# Fitting an antibody around an arginine

R76 is the landmark of this site on a DUF2493 domain-containing protein from Planctomycetota: both chains of the starting antibody Fv close around it. The site also offers two more arginines, R9 and R13, the hydrophobic W72 and L80, and a polar stretch around T102. All structures and binding outcomes here are computed, with nothing measured at the bench.

Target: MKTIIAGSRSIARISSRRWDYDQLATILNTAIAESGFKTTEVISGGAGGPDRAGEQWAARNGVPITVIKPDWKLGRGAGLIRNRELAAVGEALIALHDGESTGTQDMIDHMKAAGRPVHVVVLTA

Starting Fv: VH: QVQLVQSGAEVKKPGASVKVSCKGSGYDSDEFFMHWVRQAPGQRLEWIGEIFFEEEITKYNQKFKGRVTLTVDISASTAYMELSSLRSEDTAVYYCARMHVDSGRFFAFDIWGQGTLVTVSS VL: DVVMTQSPLSLPVTPGEPASISCRSSQSLSVLLPFNHLNWYLQKPGQSPQLLIYGVSNRDSGVPDRFSGSGSGTDFTLKISRVEAEDVGVYYCMQSQGDTITFGQGTKVEIK

Predicted starting complex, target first:
């Protein structure tokens, strides 16, 4: 299935040092396994943190990647607009959520409203 | 800890321009919008515009379009607001305020600068 | 632009008593999903505004639980269960759903 791998940028932000990409790789491997999603393509929003970890997972596992970045010329809501584009092509979602991100929650809500499988991992530490 | 430190108070004559700086400390190169808001004496807060810090993509309140220019110096972690053709009604405290693009704050301003008083008088 | 209307504009209170501030928007703020783009700020005398409540009802870090927000659609309320002397200042609601961000007129809370 085409799996969206998304989450909160704060999870891997350099200044916060919450999780490095090796730790995110381990977390993401576990999340994919626990989801039961048979991921044959990764759909990415192109952001840092979880999005980037998803792209790295796809590269390591030899699966295709589709990246759709926000068009920030559309303003502060561009990330939400981009999430609709991800939902148009993605069949499932794995989300690494900091518990506060509006963008991550929006992605989850869109996929659930479309009746699509969603697996959420909350990372608050 | 993120802080926004603004430049000092300014006194200007009508028709002049002013450029207010807003320097961030403790924030990284993550994507965010810097917003500018002003408050004239005894009046409500008024939004001026926003700039996407990494790419200098701007939107302005139509009221100020043509007189306001928002810019950034990424290497200095500093945002700037320039207001031209100043009038006495532009006398206000000018604030910068941060909004993260991946905000958990439902598009709220979580960090504000201390404010910069701009006085326009003849 | 979305017009934000607060009431009352002046709110003298006795310490220990409750306070309630209304904010009404000229159009619905809950258009897409359960996100409400309504936030409350407190501006204490001589200070910058500070975030108090985001997304209608979520207290910012360090905000006492005597502050609560509620509402939906076009009608929103900020409540202070027991006003303390440190709560004086001007309270603003803000919407960030529209292209132009707009604030209410402010409600000045003061001790009588």
């Amino acid at each position: 299935m085409k799996t969206i791998i998304a989450g909160s940028r704060s999870i891997a932000r350099i200044s916060s040092r919450r999780w490095d990409y090796d730790q995110l790789a381990t977390i993401l491997n576990t999340a994919i396994a626990e989801s039961g999603f048979k991921t044959t393509e990764v759909i990415s929003g192109g952001a840092g943190g979880p999005d980037r970890a998803g792209e790295q997972w796809a590269a390591r596992n030899g699966v295709p990647i589709t990246v759709i970045k926000p068009d920030w010329k559309l303003g502060r809501g561009a990330g939400l607009i981009r999430n609709r584009e991800l939902a148009a092509v993605g069949e499932a979602l794995i989300a690494l959520h900091d518990g506060e991100s509006t963008g991550t929650q929006d992605m989850i809500d869109h996929m659930k409203a479309a009746g699509r499988p969603v697996h959420v991992v909350v990372l608050t530490a | 800890q993120v802080q926004l430190v603004q430049s000092g108070a300014e006194v200007k004559k009508p028709g002049a321009s002013v450029k207010v700086s807003c320097k961030g400390s403790g924030y990284d190169s993550d994507e965010f919008f810097m917003h500018w808001v002003r408050q004239a004496p005894g009046q409500r807060l008024e939004w001026i515009g926003e700039i996407f810090f990494e790419e200098e993509i701007t939107k302005y309140n139509q009221k100020f379009k043509g007189r306001v220019t928002l810019t950034v110096d990424i290497s200095a972690s500093t945002a700037y607001m320039e207001l031209s053709s100043l009038r006495s009604e532009d006398t206000a405290v000018y604030y910068c305020a941060r909004m993260h693009v991946d905000s958990g704050r439902f598009f709220a301003f979580d960090i504000w600068g201390q404010g910069t008083l701009v006085t326009v008088s003849s | 632009d979305v017009v934000m209307t607060q009431s009352p504009l002046s709110l003298p209170v006795t310490p220990g008593e409750p306070a309630s501030i209304s904010c009404r928007s000229s159009q619905s703020l809950s258009v897409l999903l359960p996100f409400n783009h309504l936030n409350w700020y407190l501006q204490k005398p001589g200070q910058s505004p500070q975030l108090l409540i985001y997304g209608v009802s979520n207290r910012d870090s360090g905000v006492p639980d005597r502050f609560s927000g509620s509402g939906s659609g076009t009608d929103f309320t900020l409540k202070i269960s027991r006003v303390e002397a440190e709560d004086v200042g001007v309270y603003y609601c803000m919407q960030s759903q529209g292209d132009t961000i707009t604030f209410g007129q402010g409600t000045k809370v003061e001790i009588k």

Numbering runs sequentially along each chain, without an antibody scheme. Antibody residues are labelled heavy-chain or light-chain, and unlabelled residues are the target's. Each design is compared with the parent sequence, the best so far, which carries on unless replaced.

## Design 1

Problem: Heavy-chain H100 hydrogen-bonds to R13, and heavy-chain G104 grazes E100, S101 and T102. Up, down, or flat: predicted binding after heavy-chain H100->D + G104->P?

Solution: Up, sharply, and this becomes the parent sequence. The aspartate forms a salt bridge with R13, the proline rests against E100, and light-chain P34 reaches L80. Charge pairing and a stiffer loop may both help.

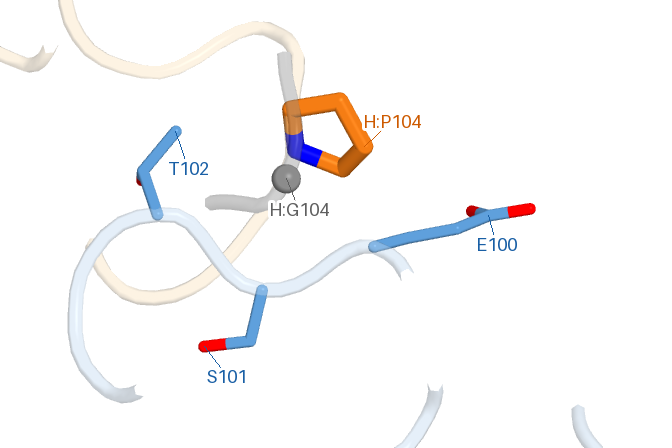
Heavy-chain G104->P, with the old residue gray, the new one orange, and target E100, S101 and T102 blue. Throughout, dashed lines are the polar contacts of just the one model drawn; the text follows the consensus of the predictions, so the two can differ.

## Design 2

Problem: Heavy-chain M99 lies against R76, which light-chain S96 just brushes. Can heavy-chain M99->L + light-chain S96->R out-bind the parent sequence?

Solution: No, it is predicted to fall far short. No reliable pose emerges, so repulsion between the new arginine and R76 is only a guess.

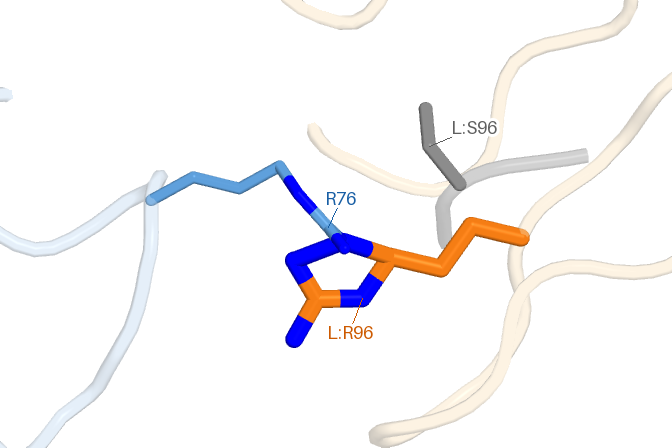
Light-chain S96->R beside target R76.

## Design 3

Problem: Heavy-chain F107 covers R76, G77 and L80. Will heavy-chain F107->M let the antibody engage the target more strongly?

Solution: No, about as strongly in the prediction, so phenylalanine stays. Methionine touches only R76, but heavy-chain F106 now meets that arginine too, perhaps compensating.

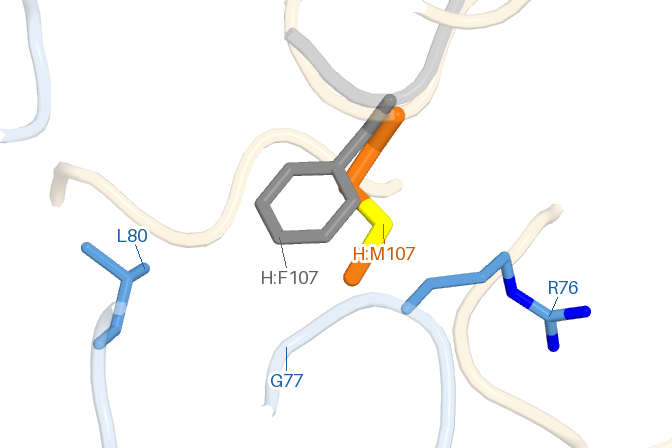
Heavy-chain F107->M with target R76, G77 and L80.

## Design 4

Problem: Heavy-chain D28 touches R13 and hydrogen-bonds to I14 and S15, heavy-chain E50 pairs with R76, and the heavy-chain S103 backbone bonds to T102. Light-chain P34 contacts L80, T102 and D106. What is the binding consequence of heavy-chain D28->S + E50->Q + S103->H + light-chain P34->V?

Solution: Reduced predicted binding. The new serine loses the hydrogen bonds, glutamine trades a salt bridge for a hydrogen bond, and valine only skims D106. Histidine keeps the backbone bond. Removing acids near arginines is one plausible cost.

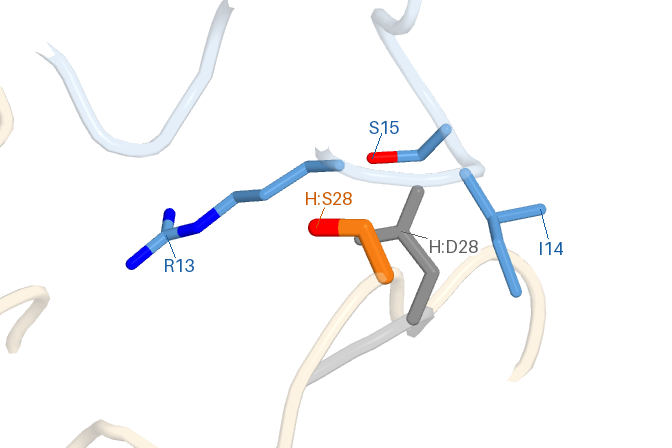
Heavy-chain D28->S near target R13, I14 and S15.

## Design 5

Problem: Heavy-chain E50 forms a salt bridge with R76, while heavy-chain K59 grazes K73, L74 and G75. Up, down, or flat: predicted binding after heavy-chain E50->W + K59->Y?

Solution: Down. Tryptophan leans on G75, tyrosine finds no stable contact, and light-chain D99 loses its backbone bond to R76. That arginine probably misses its countercharge.

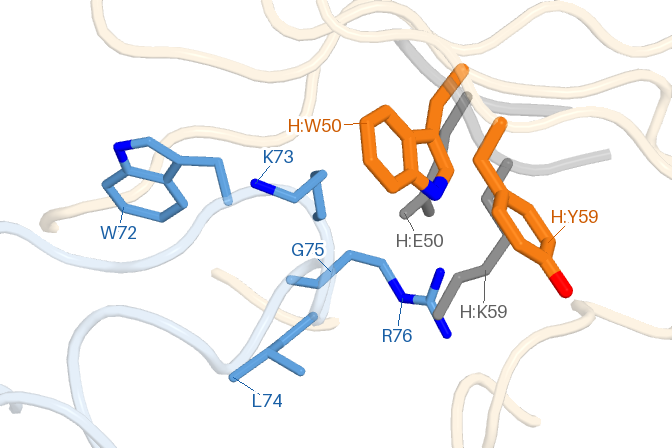
Heavy-chain E50->W + K59->Y along target W72 through R76.

## Design 6

Problem: Heavy-chain V101 touches W72, and heavy-chain R105 has no steady partner. The backbones of heavy-chain S103 and light-chain D99 bond to T102 and R76, respectively. Can heavy-chain V101->T + S103->G + R105->V + light-chain D99->I out-bind the parent sequence?

Solution: Yes, it is predicted to, and all four carry forward. Threonine keeps W72 and adds a hydrogen bond to R9, a plausible source of the gain. Glycine makes little contact, valine none that lasts, and isoleucine retains the backbone bond. R13 gains heavy-chain E31 and F32 as partners while losing heavy-chain D28.

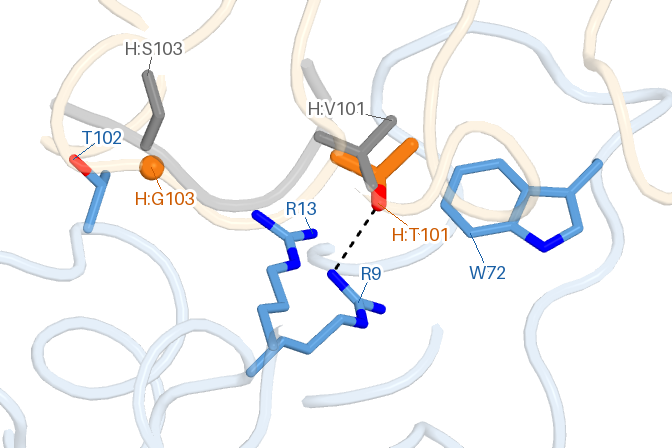
Heavy-chain V101->T + S103->G among target R9, R13, W72 and T102.

## Design 7

Problem: Heavy-chain F33 and F52 both press on W72, the former also on R76. Will heavy-chain F33->S + F52->D let the antibody engage more strongly?

Solution: No, far less strongly, as modelled. The pose shifts and both positions leave W72. Aspartate pairs with R9, but that salt bridge seems a poor trade for aromatic packing.

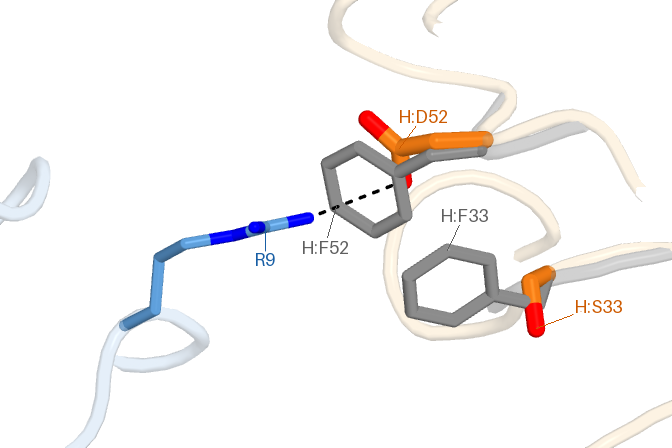
Heavy-chain F33->S + F52->D near target R9, with the old binder overlaid on the new pose.

## Design 8

Problem: Heavy-chain T101 touches W72 and hydrogen-bonds to R9, while the light-chain I99 backbone bonds to R76. What is the binding consequence of heavy-chain T101->V + light-chain I99->L?

Solution: Reduced binding is expected. The W72 and R76 contacts survive, but the R9 bond disappears and light-chain P34 leaves L80. Valine has threonine's shape without its hydroxyl, which points to that group, though leucine may share the blame.

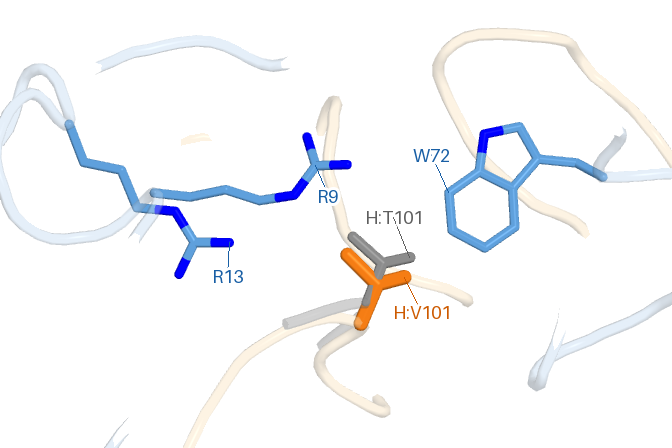
Heavy-chain T101->V with target R9, R13 and W72.

## Design 9

Problem: Heavy-chain D100 holds a salt bridge with R13. Up, down, or flat: predicted binding after heavy-chain D100->H?

Solution: Down, steeply. Histidine scarcely reaches R13, and heavy-chain F32 loses it too. This lone reversal shows that the aspartate from design 1 matters, probably through its charge.

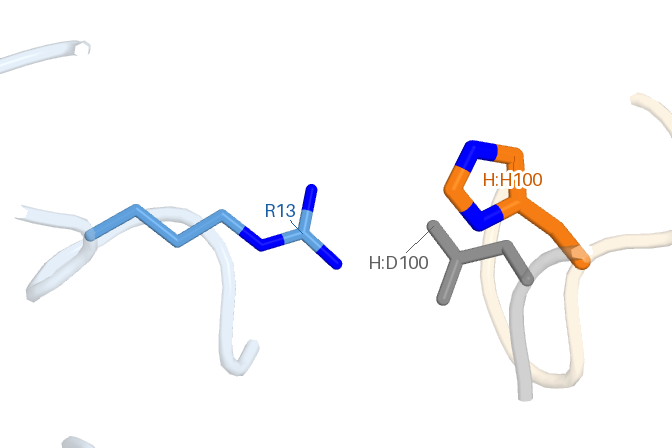
Heavy-chain D100->H facing target R13.

## Design 10

Problem: Heavy-chain P104 rests on E100, and its backbone bonds to T102. Can heavy-chain P104->N out-bind the parent sequence?

Solution: No, its computed binding falls far short. Asparagine only brushes T102 and G103, and contacts elsewhere with R13 and L80 vanish. Proline restricts backbone rotation, so it may hold the loop in a shape that serves the wider interface.

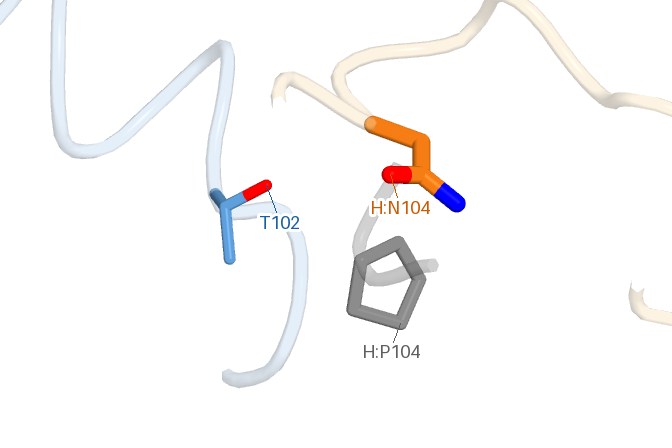
Heavy-chain P104->N near target T102, with the old binder overlaid on the new pose.

## Design 11

Problem: Heavy-chain D28 touches I14, and the light-chain S96 backbone bonds to R76. Will heavy-chain D28->T + light-chain S96->D let the antibody engage more strongly?

Solution: No, far less strongly in the prediction, with no trustworthy pose to explain why. Design 2 also replaces this serine, hinting that neither charge fits there, but neither design isolates it.

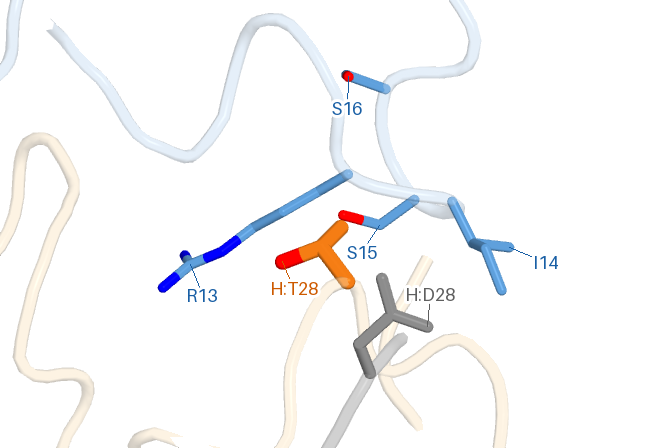
Heavy-chain D28->T near target R13 through S16, with the variant overlaid on the earlier pose.

## Design 12

Problem: Heavy-chain I57 sits against W72 and K73, and heavy-chain K59 bonds to the K73 backbone. What is the binding consequence of heavy-chain I57->E + K59->L?

Solution: Reduced modelled binding. Glutamate keeps both contacts and adds a salt bridge to K73, while leucine meets G75. The bridge may not repay losing a hydrogen bond and placing a charge against W72.

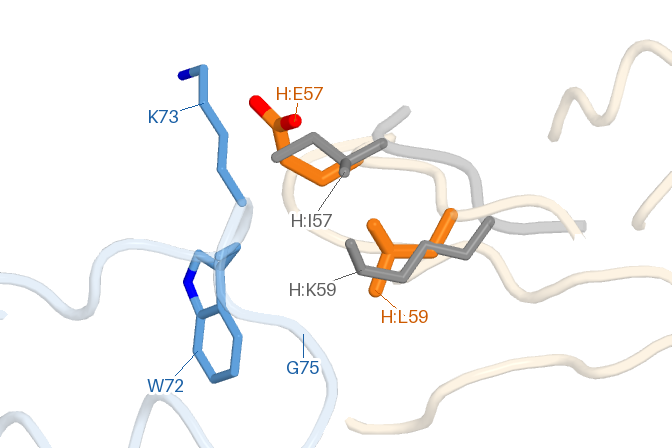
Heavy-chain I57->E + K59->L beside target W72, K73 and G75.

## Design 13

Problem: Light-chain L33 has no lasting target contact, and light-chain I101 touches R76. Up, down, or flat: predicted binding after light-chain L33->F + I101->L?

Solution: Up, and both join the parent sequence. Phenylalanine reaches T102 and Q105, while the new leucine stays on R76. The larger ring probably helps by covering more surface, though it is not tested alone.

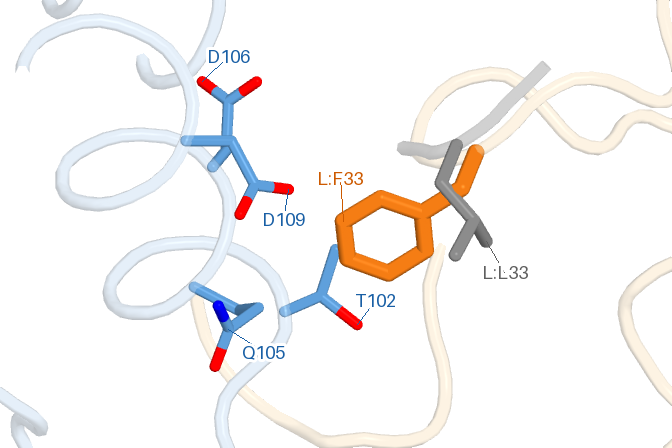
Light-chain L33->F with target T102, Q105, D106 and D109.

## Design 14

Problem: Heavy-chain F33 contacts W72 and R76. Light-chain F33 covers T102 and Q105, light-chain F35 meets L80 and R84, and the light-chain G98 backbone bonds to R76. Can heavy-chain F33->Y + light-chain F33->N + F35->Y + G98->S out-bind the parent sequence?

Solution: No, it is predicted to fall far short. The heavy-chain tyrosine loses W72, asparagine finds no steady partner, and the light-chain tyrosine exchanges R84 for T102. Serine keeps the backbone bond, but light-chain P34 leaves L80 and D106. Lost packing is the likely cost.

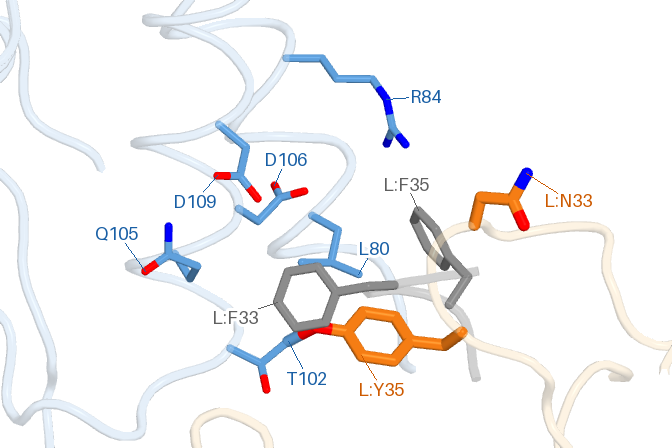
Light-chain F35->Y + F33->N near target L80, R84, T102 and Q105.

## Design 15

Problem: Heavy-chain F52 touches W72, heavy-chain G103 bonds to T102, and heavy-chain F107 spans R76, G77 and L80. Light-chain F33 covers T102 and Q105. Will heavy-chain F52->M + G103->Y + F107->L + light-chain F33->Q let the antibody engage more strongly?

Solution: No, far less strongly, as computed. Methionine keeps W72, but tyrosine loses the backbone bonds, leucine retains only R76, and glutamine disengages. Heavy-chain P104 also loses its contacts, suggesting that bulk next door distorts the loop.

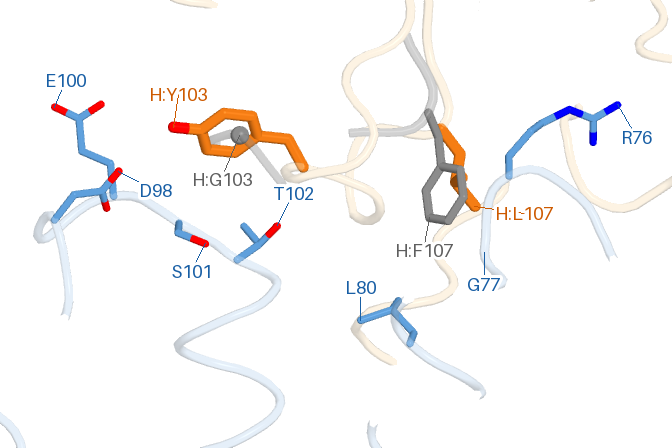
Heavy-chain G103->Y + F107->L among target R76, G77, L80, E100 and T102.

## Design 16

Problem: Heavy-chain F106 lies against L80 and T102. What is the binding consequence of heavy-chain F106->M?

Solution: Enhanced predicted binding, and the substitution is kept. Methionine touches the same residues, so contacts alone do not explain the gain. Its flexible side chain may simply fit better.

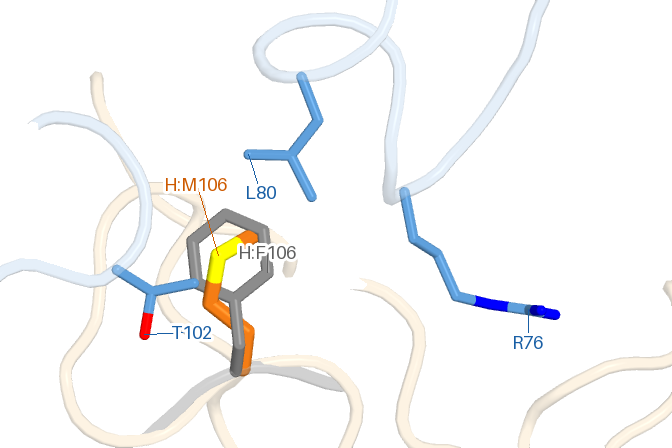
Heavy-chain F106->M with target R76, L80 and T102.

## Design 17

Problem: Heavy-chain P104 engages E100 and T102, and heavy-chain F107 covers R76, G77 and L80. Up, down, or flat: predicted binding after heavy-chain P104->L + F107->I?

Solution: Down, by a wide margin. The pose shifts, neither new side chain settles on the target, and heavy-chain R98 lands near the like-charged R13. The loop has probably lost both shape and packing.

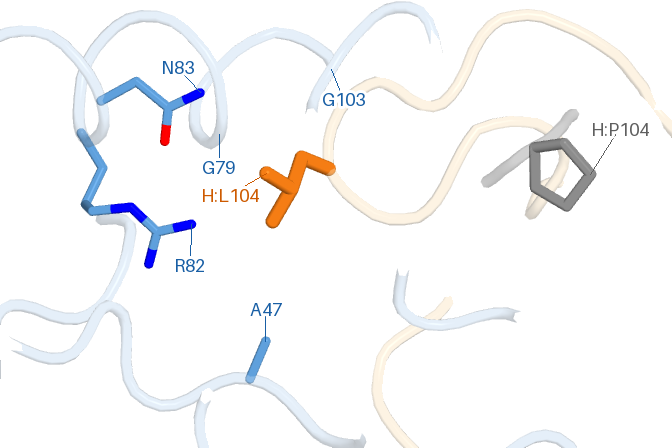
Heavy-chain P104->L near target G79, R82, N83 and G103, with the old binder overlaid on the new pose.

## What this target wants

Design 16 is the best overall, with a confidently modelled interface and far better predicted binding than the start. It carries heavy-chain H100->D + V101->T + S103->G + G104->P + R105->V + F106->M and light-chain L33->F + D99->I + I101->L.

Final Fv: VH: QVQLVQSGAEVKKPGASVKVSCKGSGYDSDEFFMHWVRQAPGQRLEWIGEIFFEEEITKYNQKFKGRVTLTVDISASTAYMELSSLRSEDTAVYYCARMDTDGPVMFAFDIWGQGTLVTVSS VL: DVVMTQSPLSLPVTPGEPASISCRSSQSLSVLFPFNHLNWYLQKPGQSPQLLIYGVSNRDSGVPDRFSGSGSGTDFTLKISRVEAEDVGVYYCMQSQGITLTFGQGTKVEIK

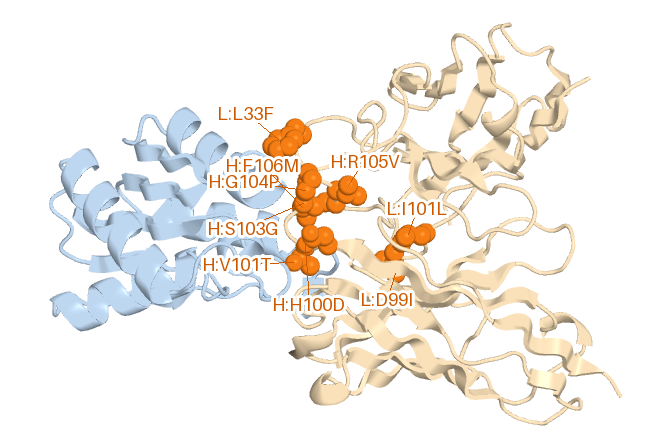
The final complex, with the target pale blue, the antibody pale orange, and side chains changed from the start as orange spheres.

The predictions favor a polar partner for each of three arginines: heavy-chain D100 for R13, heavy-chain E50 for R76, and the hydroxyl of heavy-chain T101 for R9. Only the first is tested alone. R76 is further enclosed by heavy-chain M99 and F107 and by backbone hydrogen bonds from light-chain S96, G98 and I99.

They also favor hydrophobic cover, with heavy-chain F33, F52 and I57 around W72, and heavy-chain M106 and light-chain F33, P34 and F35 across the L80 and T102 surface. Proline suits heavy-chain position 104, apparently with a small neighbor at 103.

The modelled results argue against removing those acids, replacing that proline, or putting a charge at light-chain position 96. They also discourage trading hydrophobic residues around W72 for charged ones, even when a new salt bridge appears.